User: A phenylalanine on a loop, right beside a proline, is the most distinctive residue of this site on the fungal large ribosomal subunit protein mL53. I have a 78-residue minibinder for it.

The target sequence is: MITRFLTEVNTKFNPFMRTAKTARNFLALLPPNARADGMKINAKMLPRFSKEPTTLELKFKDGKEMKLDLEKLKIRDVEEEVNRHSRLLARQEELSG

The starting binder is: SPRARRILRLTIRRLRQHIRRSRGEDREDFRNILFGFENMLQQGASIATIRENLRAMAETGSPVLRAMGRYKREVDSQ

How do they meet?

Expert: All structures and outcomes here come from a structure prediction model, not from measurement, and real binding may differ. That phenylalanine is the target's F16, which touches binder D29, I33, M57 and L65. The binder's second helix supplies most of the interface, running past target P15, the helical residues R24 and R35, and the strand carrying N42 and A43. Its third helix and the following loop reach target M45 and R48.

User: What does Q43→N do in the binder's second helix?

Expert: It is predicted to improve binding. Binder Q43 rests against target N42 and hydrogen-bonds to the backbone of target A43. The shorter asparagine instead bonds to target R35, N42 and the backbone of I41, while binder M57 gains contact with target P15. The amide is probably better placed among these polar groups on a shorter side chain. This variant becomes the current lead.

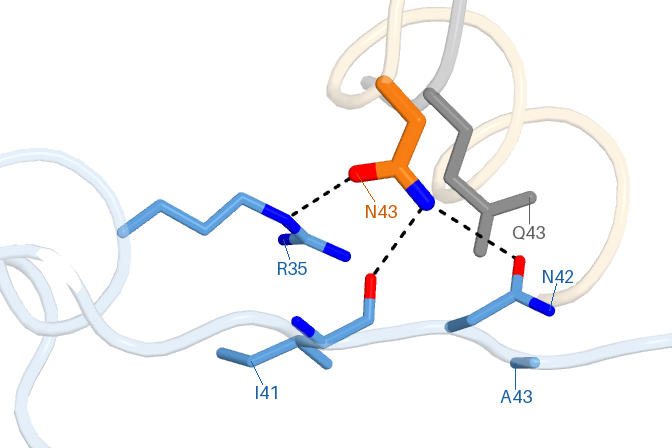
Binder Q43→N, with the old side chain in gray, the new one in orange, and target R35, I41, N42 and A43 in blue. Only one of the repeated predictions is pictured each time, with dashes for its possible hydrogen bonds; the text counts only contacts that most of the models share.

User: And N32→I, earlier in that helix?

Expert: Predicted binding is far weaker. Binder N32 lies against target P15 and A20, hydrogen-bonding to the P15 backbone and to target R24. Isoleucine's branched hydrocarbon cannot make those bonds, which may explain the loss. The variant has no reliably predicted placement on the target, so its new contacts are unknown, and N32 stays.

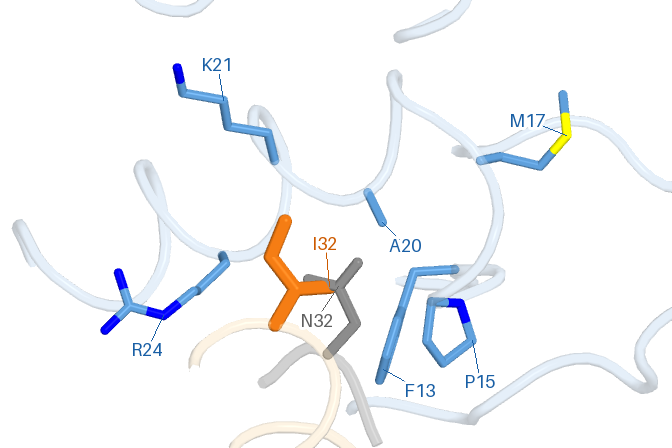
Binder N32→I, with target P15, A20 and R24.

User: What about D29→Q in the second helix, together with T60→G in the loop after the third?

Expert: The pair is computed to be favorable, and both replacements join the current lead. Binder Q29 touches target F16 as the aspartate does, while G60 gives up threonine's packing against target R48 and F49 and only grazes R48. A neutral amide may suit the aromatic ring better than a charge, or glycine may relax the loop, but neither change can be credited separately.

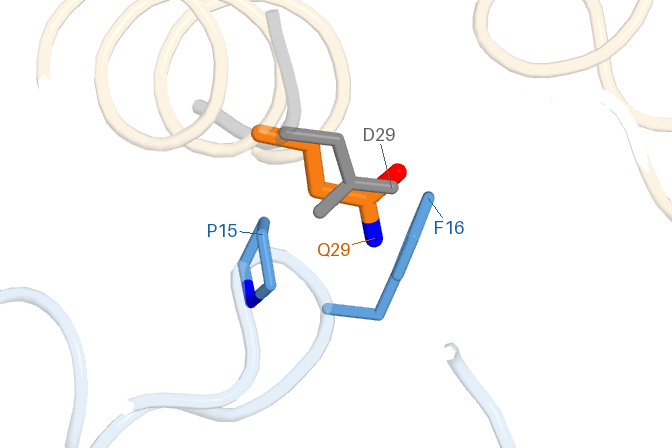
Binder D29→Q beside target P15 and F16.

User: How do N39→W and N43→E fare together in the second helix?

Expert: They are predicted to impair binding greatly. Binder N39 hydrogen-bonds to target R35 and the A43 backbone, whereas tryptophan only presses against target R35, I41 and A43. Binder E43 trades asparagine's hydrogen-bond network for a salt bridge with target R35, and binder F35 loses touch with target A23 and A43. Bulk and a new charge pair apparently cannot replace the amides, though the blame cannot be divided.

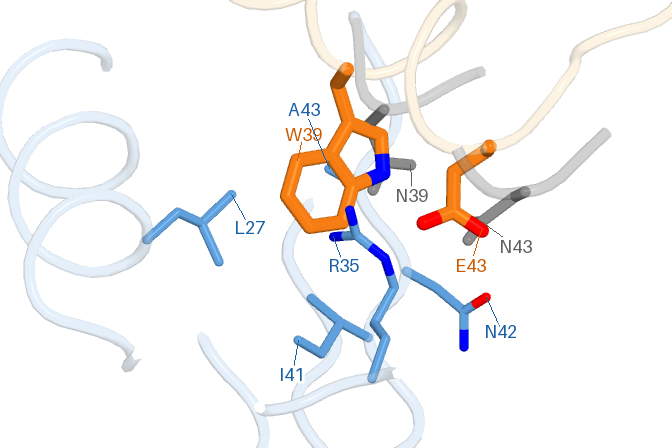
Binder N39→W and N43→E, with target R35, I41, N42 and A43.

User: What happens with Q29→M?

Expert: Predicted binding is about the same, so the current lead keeps glutamine. Either side chain lies against target F16, although with methionine binder I33 loses its contact with that ring. A greasier residue here seems to bring no net benefit.

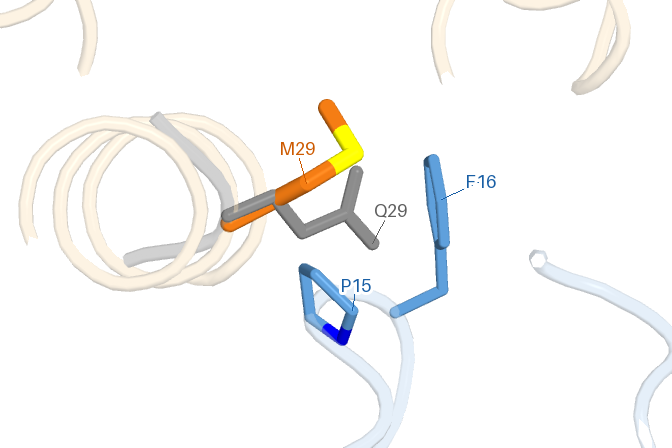
Binder Q29→M beside target P15 and F16.

User: And N39→Y by itself?

Expert: This replacement is computed to be strongly unfavorable. Tyrosine touches target L27, R35, I41 and A43, but lacks asparagine's hydrogen bonds to R35 and the A43 backbone. Binder F35 also loses target A43, while binder A56 and V64 gain contacts with target P47 and F16, respectively. The added packing seems a poor exchange for a small polar group fitted against the strand.

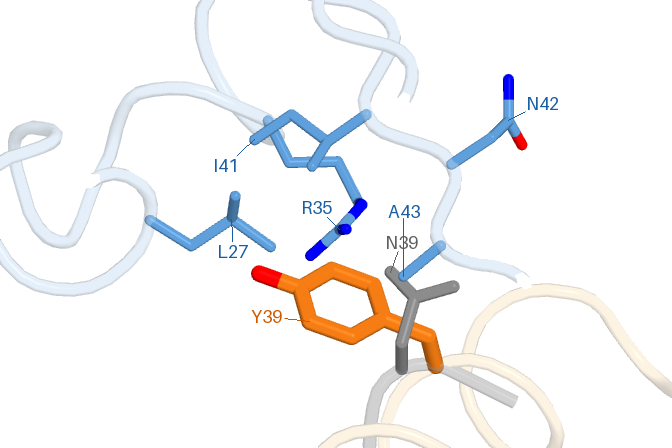
Binder N39→Y among target L27, R35, I41 and A43.

User: What about R31→Q with N39→L, both in the second helix?

Expert: Predicted binding is weaker. Binder R31 lies against target R24, placing like charges close together, and glutamine hardly reaches it. Leucine touches target L27 and A43 without the hydrogen bonds of binder N39, and binder N43 loses its bond to target N42. Any relief from repulsion is probably outweighed by the missing bonds. That fits the other variants at position 39, though neither replacement is isolated here.

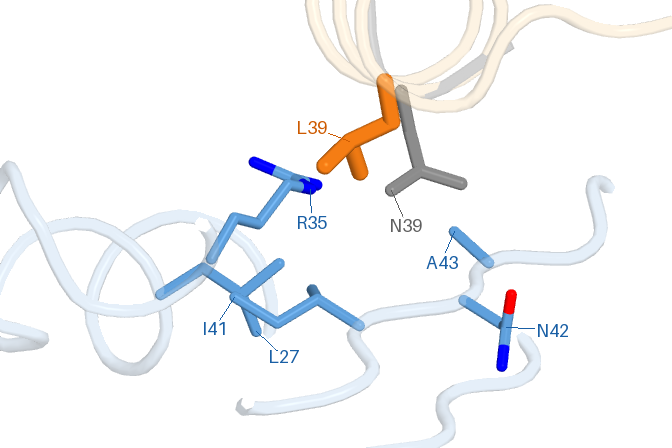
Binder N39→L, with target L27, R35 and A43.

User: How about G36→A in the second helix and P63→A in the fourth?

Expert: Together they are predicted to impair binding severely. Binder G36 only brushes target F13 and M45, and alanine's methyl group meets them directly, while binder I33 loses target F16. Position 63 makes no lasting target contact with either residue. Glycine may let the helix lie close where even a methyl crowds it, but removing the proline could also alter the binder's own shape.

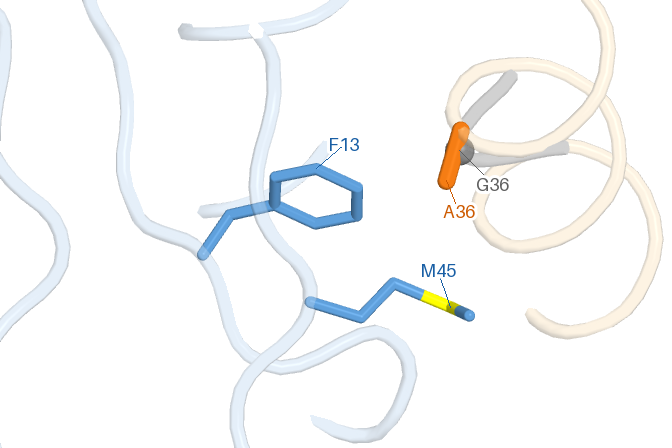
Binder G36→A, with target F13 and M45.

User: What does F35→Q do in the second helix?

Expert: It leaves predicted binding essentially unchanged. Binder F35 spreads over target F13, A23, R24, L27 and A43, and glutamine retains only F13 and L27. Meanwhile, a hydrogen bond to target N42 passes from binder N43 to binder N39. The contacts do not explain why losing so much packing costs so little. The current lead keeps F35.

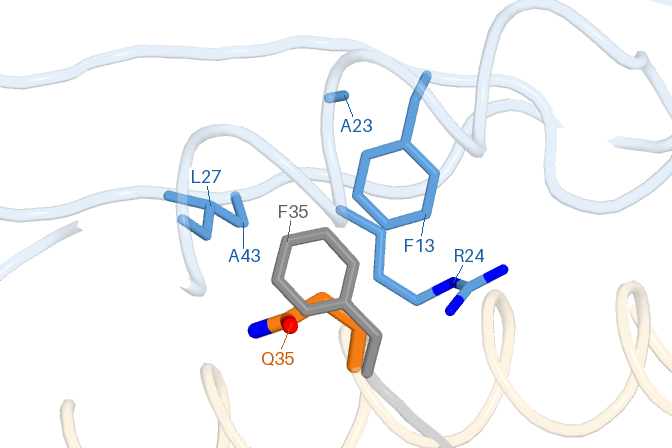
Binder F35→Q among target F13, A23, R24, L27 and A43.

User: What is the result of N32→E?

Expert: It is computed to be unfavorable. Glutamate still meets target P15 and A20 and forms a salt bridge with target R24, but the hydrogen bond to the P15 backbone disappears. Asparagine can donate a hydrogen to a backbone carbonyl and a carboxylate cannot, which probably matters more here than pairing charges.

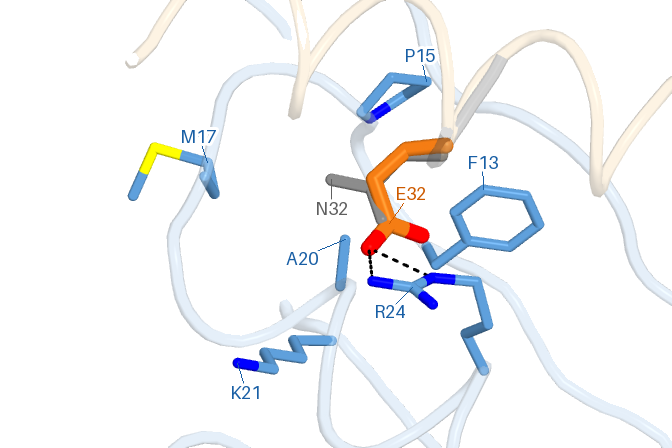
Binder N32→E near target P15, A20 and R24.

User: And N32→F?

Expert: Predicted binding is weaker than for the current lead. The ring lies across target P15, A20, K21 and R24, but makes none of asparagine's hydrogen bonds, and binder F35 loses target A23. Covering more surface does not appear to make up for the polar anchoring.

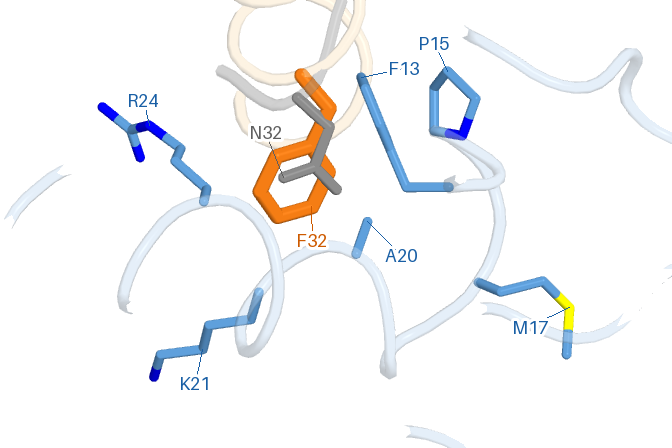
Binder N32→F, with target P15, A20, K21 and R24.

User: What about A56→M in the third helix?

Expert: Predicted binding is stronger, and this variant becomes the current lead. Alanine scarcely reaches target P47, whereas methionine settles against its ring. Backbone hydrogen bonds also appear from binder M56 and E59 to target R48, although binder I33 and M57 lose contact with target F16 and P15, respectively. The longer nonpolar side chain plausibly fills space beside P47 that alanine leaves empty.

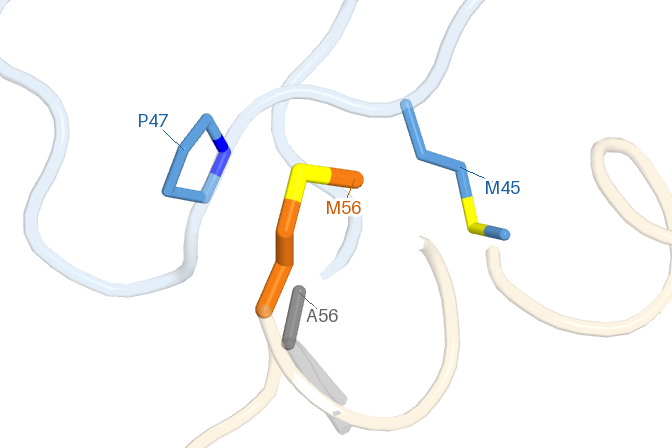
Binder A56→M beside target M45 and P47.

User: How does E28→R fare in the second helix?

Expert: It is predicted to impair binding. Binder E28 forms a salt bridge with target R24, while arginine finds no stable partner. Binder R31 also stops packing against R24, and the backbone bonds from binder M56 and E59 to target R48 vanish. Another positive charge near target R24 and binder R31 may be repelled.

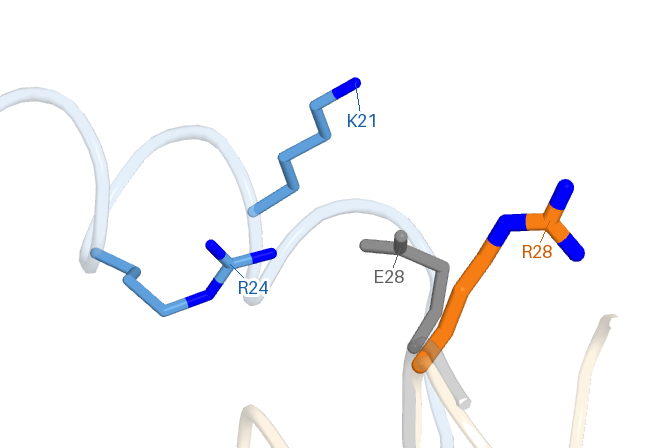
Binder E28→R, with target K21 and R24.

User: What happens with N32→H?

Expert: The replacement is computed to be unfavorable. Histidine keeps a hydrogen bond to target R24 and touches target P15, A20 and K21, but misses the P15 backbone bond. The binder's backbone bonds to target R48 are lost too. Polarity alone seems insufficient, and asparagine's particular reach to the backbone is probably what counts.

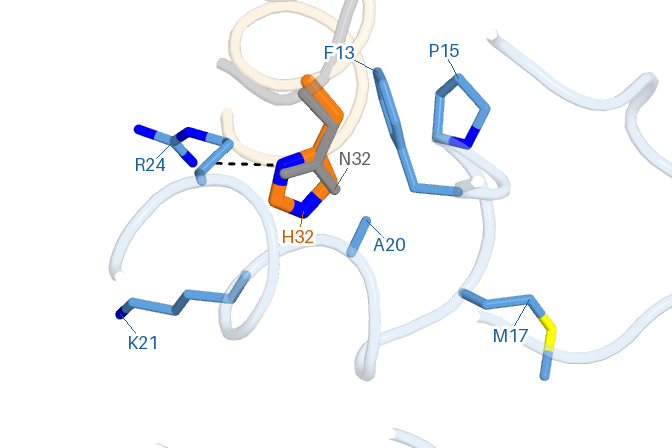
Binder N32→H among target P15, A20, K21 and R24.

User: And N53→M in the third helix?

Expert: Predicted binding is weaker. Both side chains rest against target M45, so the local contact does not explain the result. Farther away, binder N39 loses its contacts with target N42 and its bond to the backbone of target A43. The larger residue may shift how the binder sits along the strand.

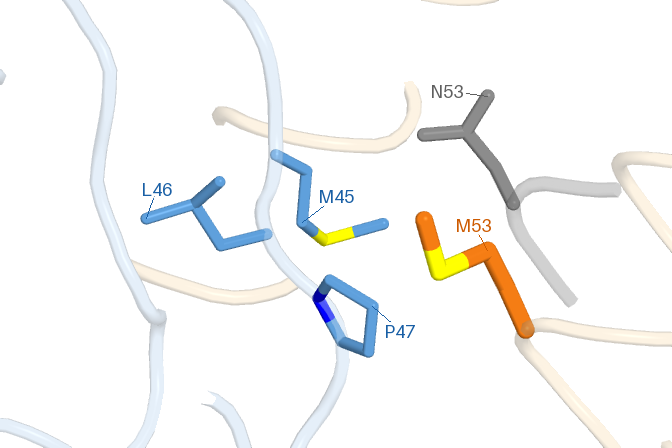
Binder N53→M beside target M45, L46 and P47.

User: What do E28→D and N43→R do together?

Expert: They are predicted to impair binding. The shorter aspartate loses the salt bridge and only skims target R24. Binder R43 keeps a hydrogen bond to target N42, but not those to target R35 and the I41 backbone, and the binder's backbone bonds to target R48 also go. A long, positive side chain may sit poorly beside target R35, but this pair alone cannot assign the cause.

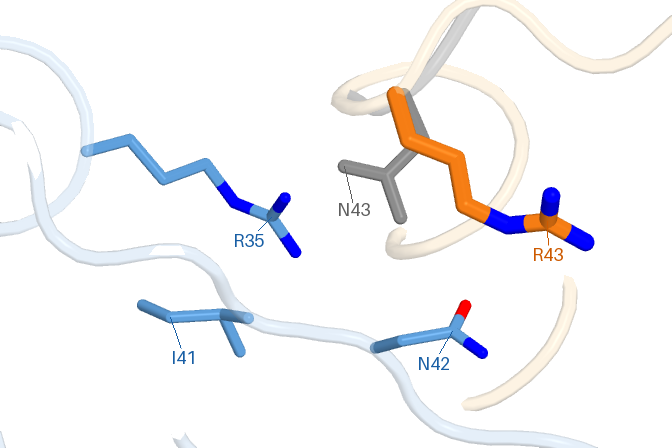
Binder N43→R, with target R35, I41 and N42.

User: What about E28→D alone?

Expert: Its computed effect is roughly neutral, and E28 stays. The salt bridge with target R24 again fades to a glancing contact, while binder F35 gains a contact with target T11. That bridge therefore looks dispensable. This points to N43→R as the likelier problem in the paired variant, and suggests that E28→R does more harm than simply removing a bridge.

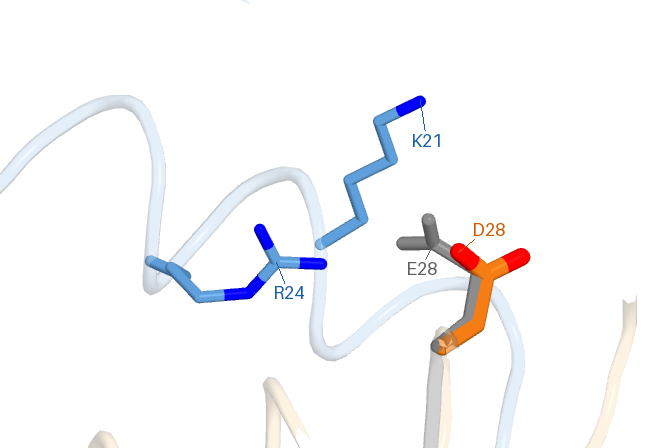
Binder E28→D near target K21 and R24.

User: How does L65→S fare in the fourth helix?

Expert: It is predicted to improve binding and is carried into the current lead. Leucine lies against target F16 and R48, whereas serine leaves F16 and hydrogen-bonds to R48. Binder M56 gains contact with target L46, and binder M57 with target P15, although the backbone bonds from M56 and E59 to R48 disappear. A small hydroxyl group may suit the arginine better and let neighboring side chains settle.

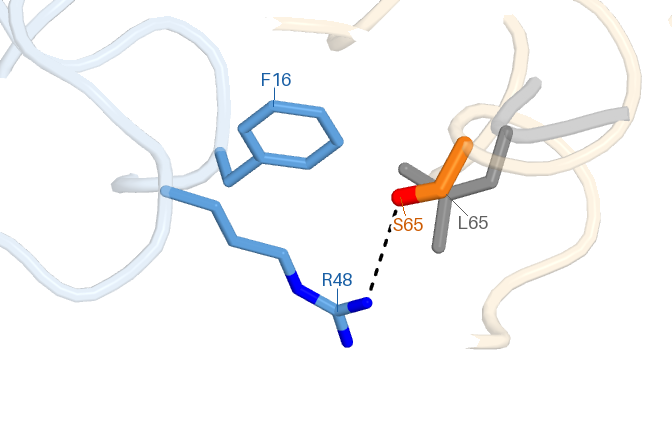
Binder L65→S, with target F16 and R48.

User: What about N32→A with S62→Y, in the loop before the fourth helix?

Expert: Predicted binding is much weaker. Alanine retains only a contact with target P15, losing target A20 and the hydrogen bonds to the P15 backbone and target R24. Binder S62 lightly brushes target F16 and R48, and tyrosine has no consistent contact. Binder M56 and V64 also lose target L46 and F16, respectively. The other variants at position 32 make alanine the likelier cause, but tyrosine may contribute.

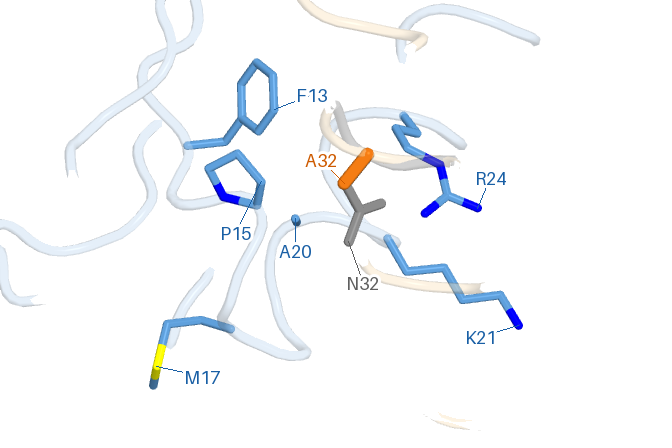
Binder N32→A, with target P15, A20 and R24.

User: Which design is best overall?

Expert: It is the variant carrying D29→Q, Q43→N, A56→M, T60→G and L65→S. Its predicted binding is far stronger than that of the starting binder, and its interface is modelled with confidence.

Its sequence is: SPRARRILRLTIRRLRQHIRRSRGEDREQFRNILFGFENMLQNGASIATIRENLRMMAEGGSPVSRAMGRYKREVDSQ

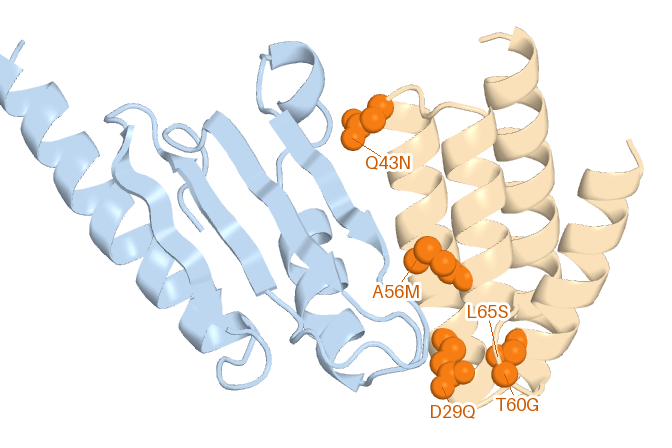
The whole final complex, with the target in pale blue, the binder in pale orange, and side chains that differ from the start as orange spheres.

User: What does this target want from a binder?

Expert: The predictions favor short amides along the binder's second helix that reach both the target's backbone and its arginines. Binder N32 bonds to the target's P15 backbone and R24, binder N39 to the target's A43 backbone and R35, and binder N43 to the target's I41 backbone and R35. Every variant replacing one of these asparagines has weaker predicted binding, even when it adds packing or a salt bridge.

Around them, the predictions favor methionine at binder position 56, against target L46 and P47, and a small polar serine at 65, beside target R48. Binder Q29 and G60 are supported only as a pair. Binder Q29, M57 and V64 cover target F16, while binder F37, N53 and M57 meet target M45. There is some freedom in the binder, since methionine at 29, glutamine at 35 and aspartate at 28 are each computed to change little.

On the binder, the predictions argue against bulky or nonpolar residues at 32 and 39, arginine at 28 and methionine at 53. With less certainty, because the evidence comes from paired replacements, they also favor avoiding charge at 43 and leaving G36 and P63 in place.